# A nanobody against an acetoacetate decarboxylase family protein

The target, an acetoacetate decarboxylase family protein from Nocardioides, or possibly one domain of it: MAFPSPPWHLRGHLWGSLFRAEPPGERAGVFAVAFVEYRPGGTLDYSELLVARRADEGGLALRVRDLWVDSETSREGGRALWDLPKEMATFTHAPGGLGLVDRTFWSAADGGGQPLATAEFLDTSALALRGPLRGSTRQPTLAAGTRVATVQGSARGLPALAHWSFDARGPLGWLAGRHPFLSFRLRDFAVTFE

The starting binder, a nanobody (VHH) of 126 residues: EVQLVESGGGLVQPGGSLRLSCAASGRTSSLFVMAWYRQAPGKGRELVAGISGFGSTKYADSVKGRFTISRDNAKNTLYLQMNSLRPEDTAVYYCAAPLLYADPSDSGYFGIGYYWGQGTLVTVSS

The site of interest on the target is rich in leucine. It comprises strand residues R103, E120 to D123, L158 and L161 to H163, helical residues A126 and L127, and loop residues L98 to V101, T124 and L129. Numbering is sequential along each chain and follows no antibody scheme.

All structures and binding outcomes here are computer predictions, not measurements. Each step mutates the running best, initially the starting binder, which has no reliably modelled position on the target.

## 1. Y114->K

Lysine replaces a tyrosine in the binder's CDR3 whose partners are undefined in the starting model. Predicted binding strength for the Y114->K variant seems lower than for the running best. The variant has no trustworthy placement either, so contacts cannot explain the loss, and tyrosine stays.

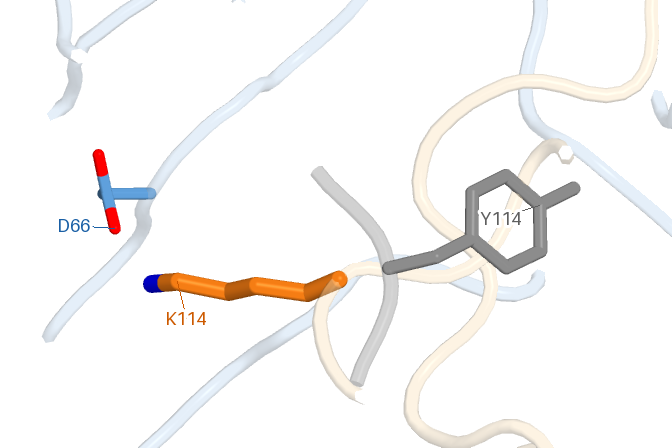
Y114->K near target D66, with the old binder laid onto the new pose, the old side chain gray, the new one orange and the target residue blue. In every panel, a dashed line is a polar contact in that particular model; the discussion ignores those that don't recur across predictions.

## 2. G50->R

A long, positively charged arginine replaces a CDR2 glycine with no assignable contacts. Against the running best, G50->R is predicted to be weaker. The binding geometry remains unsettled, leaving added bulk, charge and lost backbone freedom as possible causes. Glycine is retained.

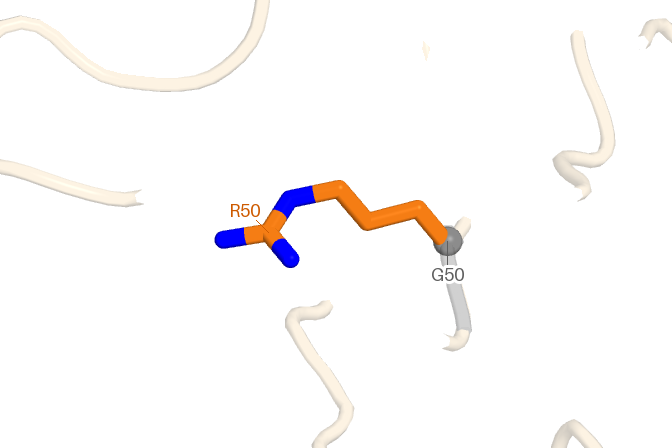
G50->R, with the old binder laid onto the new pose and no target residue close enough to draw.

## 3. K58->W

A CDR2 lysine, its neighbours on the target unknown, becomes a large aromatic tryptophan. The modelled complex bearing K58->W is likely looser than with the running best. No dependable interface emerges to show why, and the mutation is dropped.

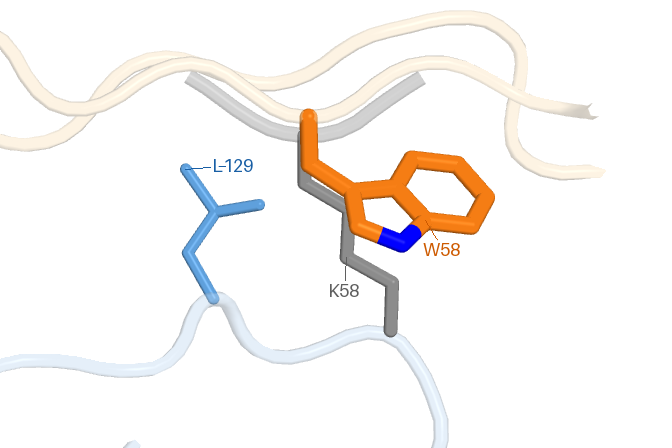
K58->W near target L129, with the old binder laid onto the new pose.

## 4. S107->G

This mutation removes the small polar side chain of a CDR3 serine with no established partner. After S107->G, the computed affinity for the target is about the same. The binder's position is still uncertain. The hydroxyl appears to matter little in this background, and the running best keeps its serine.

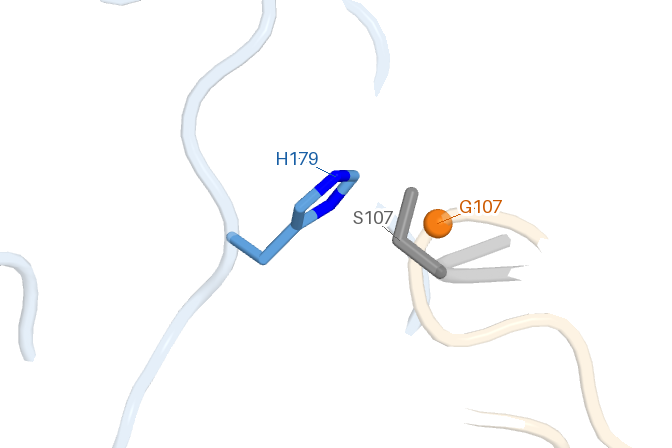
S107->G, shown with target H179.

## 5. G108->Y

The adjacent CDR3 glycine, likewise without defined contacts, becomes tyrosine. If G108->Y is engineered into this binder, the target is expected to find it a looser partner. A bulky ring might restrict the loop's shape, but there is no reliable complex to support that inference. Glycine stays.

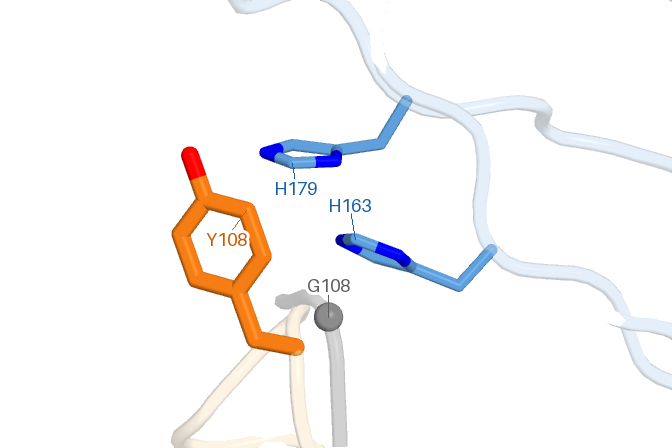
G108->Y, shown with target H163 and H179.

## 6. I112->K

Lysine replaces a hydrophobic CDR3 isoleucine whose surroundings are unresolved. With I112->K, the modelled complex seems more loosely bound. Placement remains doubtful, so a preference for a nonpolar side chain is only a plausible reading. The mutation is set aside.

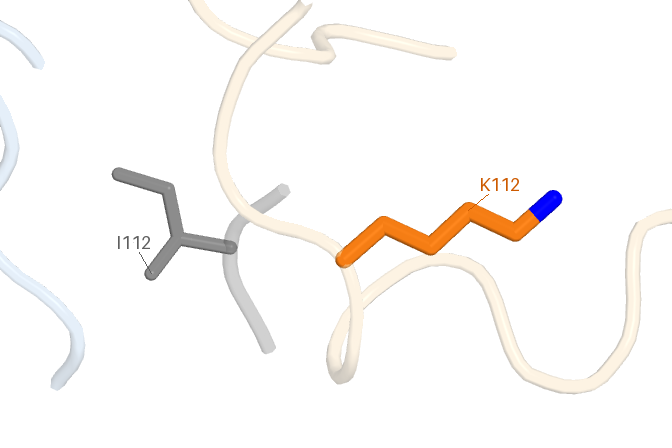
I112->K, with the old binder laid onto the new pose and no target residue within drawing range.

## 7. S52->N

A CDR2 serine with no assigned contacts exchanges its hydroxyl for an amide. Predicted binding strength for the S52->N variant seems higher than for the running best.

The binder now takes a well-defined position, in which its N52 lies against target L127 and hydrogen-bonds to that residue's backbone. Asparagine reaches farther than serine and probably meets a main-chain polar group amid otherwise greasy surroundings. Because hydrogen bonds are directional, such a contact can help fix orientation. S52->N is carried forward.

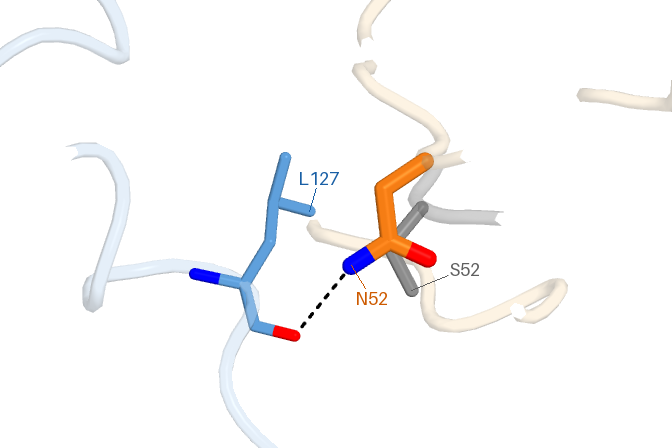
S52->N, shown with target L127.

## 8. Y114->N

In the running best, binder Y114 rests against target L98 and hydrogen-bonds to its backbone. Here it becomes asparagine. Against the running best, Y114->N is predicted to be far weaker.

The defined placement disappears. Asparagine can form hydrogen bonds, but it probably lacks the reach and broad face of tyrosine. Lysine also fares worse here, consistent with a role for the ring. Y114 is kept.

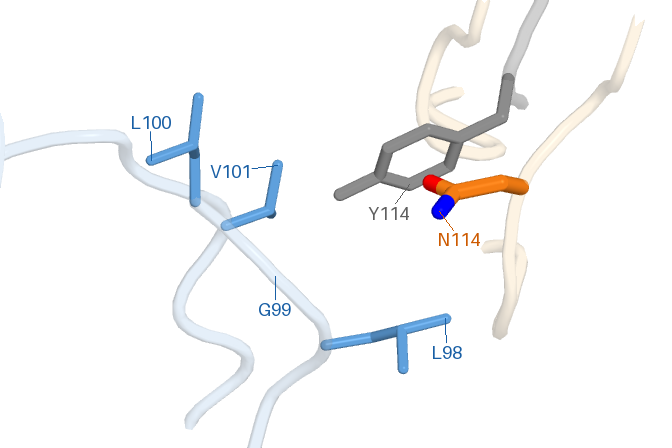
Y114->N, shown with target L98, G99, L100 and V101.

## 9. G50->K

Lysine replaces binder G50, which only grazes target L100 and L127. The modelled complex bearing G50->K is likely much looser than with the running best.

The variant cannot be placed with confidence. Glycine's faint contact may mark a close approach with little spare room, where lysine would force both bulk and charge against the leucines. This also fits the arginine result, and glycine remains.

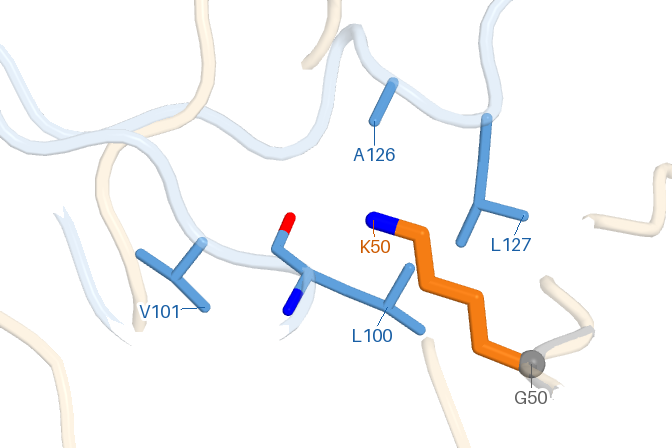
G50->K laid onto the earlier design's pose, with target L100, V101, A126 and L127.

## 10. P98->L

Binder P98, in CDR3, sits against target V101 and is changed to leucine. After P98->L, the computed affinity for the target is far lower.

No clear binding geometry survives. Both residues are nonpolar, so hydrophobicity alone seems insufficient. Proline's compact ring may fit the valine better, or its constrained backbone may hold CDR3 in shape. The mutation is discarded.

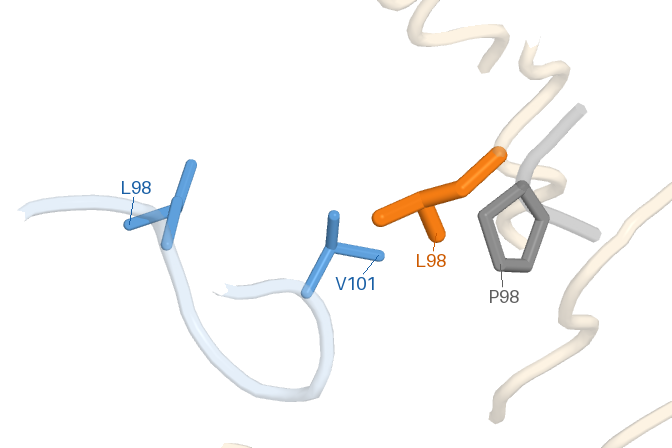
P98->L, shown with target L98 and V101.

## 11. K58->R + L100->Y

Binder K58, which touches target L100, becomes arginine. The binder's own L100, a CDR3 residue lying on target V101 and L122, becomes tyrosine. If K58->R + L100->Y is engineered into this binder, the target is expected to find it a much looser partner.

The interface is no longer well defined. Tyrosine may overfill an aliphatic contact, or arginine's broader head may fit poorly despite conserving the charge. The effects cannot be separated, and neither mutation is kept.

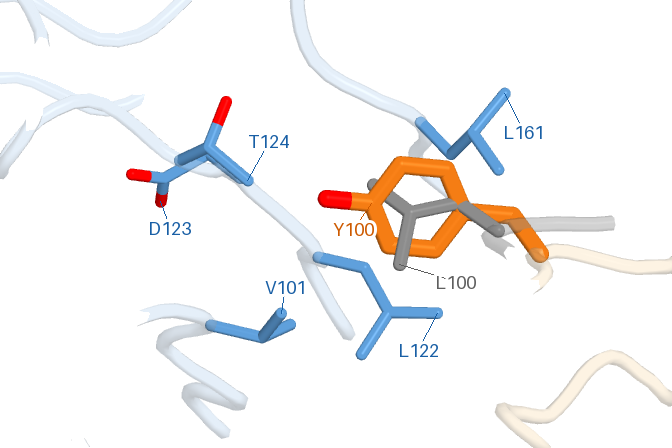
Binder L100->Y, shown with target V101, L122, D123, T124 and L161.

## 12. A35->V

Binder A35, in CDR1, makes only glancing contact with target L100 and is enlarged to valine. With A35->V, the modelled complex seems far more loosely bound.

The binder again loses its settled position. A branched side chain may crowd the target leucine or disturb neighbouring binder residues, suggesting that even modest growth is costly here. Alanine stays.

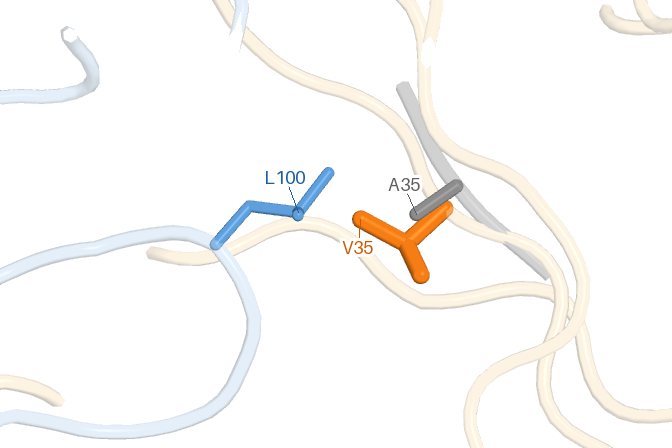
A35->V, shown with target L100.

## 13. G50->L

Binder G50, at the edge of contact with target L100 and L127, now becomes an uncharged, hydrophobic leucine. Predicted binding strength for the G50->L variant seems far lower than for the running best.

No credible placement results. Leucine matches the chemistry of this patch, yet loses as arginine and lysine do. The simplest inference covering all three is that there is no space for a large side chain, whatever its charge. Glycine is retained.

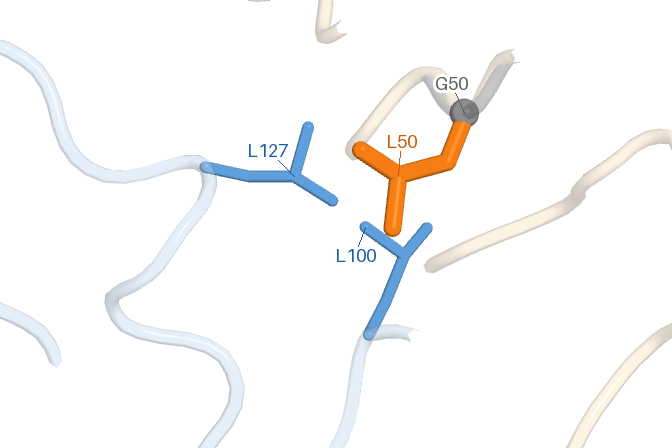
G50->L laid onto the earlier design's pose, with target L100 and L127.

## 14. F110->L

Binder F110, in CDR3, lies across target strand residues E120, F121, L122, L161, A162 and H163, with a backbone hydrogen bond to target R103. It becomes leucine. Against the running best, F110->L is predicted to be far stronger.

Leucine keeps the same partners and the hydrogen bond, while binder F54 gains a contact with target L158. The unchanged local partners do not explain so large a gain. Possibly the smaller, nonplanar side chain seats more comfortably on the strands and lets CDR2 approach. F110->L joins S52->N in the running best.

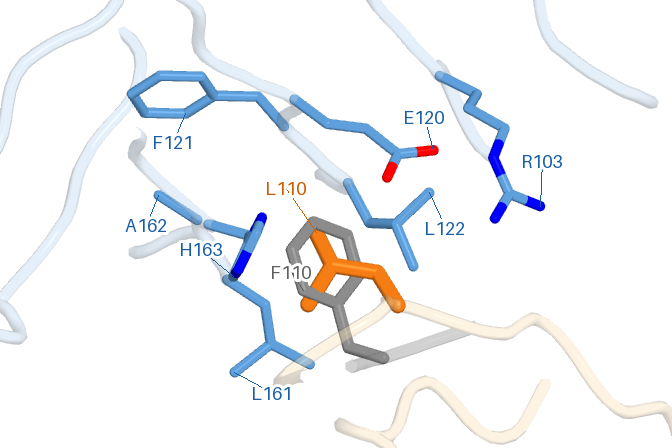
F110->L, shown with target R103, E120, F121, L122, L161, A162 and H163.

## 15. S56->G + I112->V

Binder S56, in CDR2, hydrogen-bonds to the backbone of target L127 and touches target L129; it becomes glycine. Binder I112, which rests on target V101 and L122, is shortened to valine. The modelled complex bearing S56->G + I112->V is likely tighter than with the running best.

G56 gives up the hydrogen bond and merely brushes both leucines, whereas V112 keeps isoleucine's partners. Elsewhere, binder V33 and P98 gain contact with target L100, and binder K58 shifts from target L100 to A126. Trimming may let the surfaces settle together enough to outweigh the lost bond, although neither mutation can be credited alone. Both are carried forward.

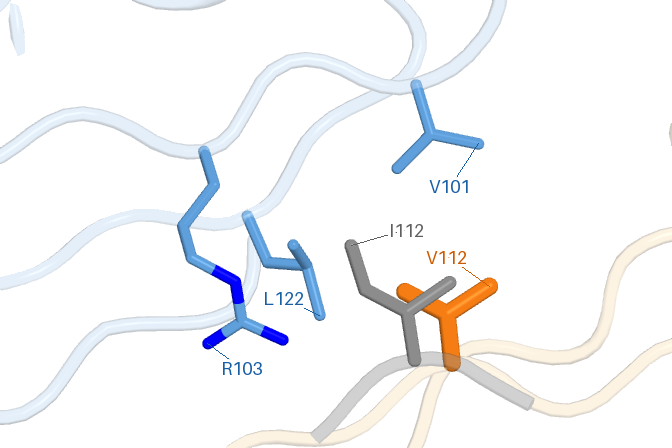
I112->V, shown with target V101, R103 and L122.

## What the target wants from a binder

The best design overall carries S52->N + S56->G + F110->L + I112->V. Its interface is confidently modelled, and its predicted binding is far stronger than that of the starting binder.

Its sequence: EVQLVESGGGLVQPGGSLRLSCAASGRTSSLFVMAWYRQAPGKGRELVAGINGFGGTKYADSVKGRFTISRDNAKNTLYLQMNSLRPEDTAVYYCAAPLLYADPSDSGYLGVGYYWGQGTLVTVSS

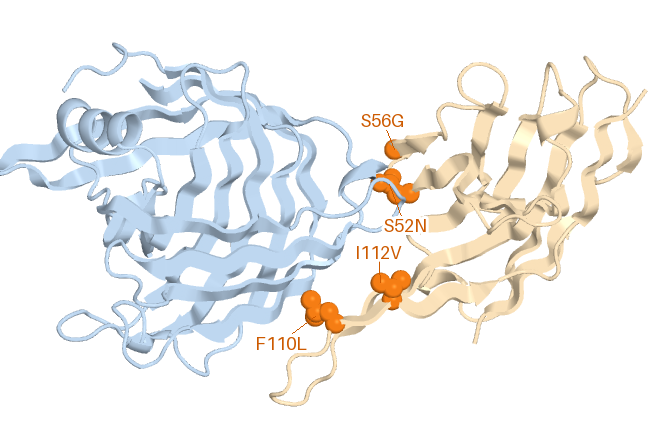
The whole final complex, with the target pale blue, the binder pale orange and the side chains that differ from the start as orange spheres.

The predictions favor a close-fitting, largely aliphatic CDR3. Binder L110 spans the target strands around L122 and L161, where leucine does much better than phenylalanine. Binder L100 and V112 share target V101 and L122, and binder P98 meets target L100 and V101. Around this core, binder V33 and framework L47 also cover target L100, binder F54 reaches target L158, and binder K58 lies against target A126.

The favored polar contacts involve backbone groups: binder N52 bonds to the main chain of target L127, and binder L110 makes a backbone hydrogen bond to target R103. Asparagine is preferred to serine at binder position 52, while the bond from position 56 appears dispensable, at least alongside V112. Tyrosine is preferred to lysine or asparagine at binder position 114, although it is not among the final model's main contacts.

The predictions disfavor enlarging binder G50 or A35, exchanging P98 for leucine, putting lysine at 112, and introducing tryptophan at 58 or tyrosine at 108. They also disfavor K58->R + L100->Y as a pair. On this leucine-rich surface, a light contact need not mean a cavity to fill, and compact side chains generally fare better in the models than added bulk.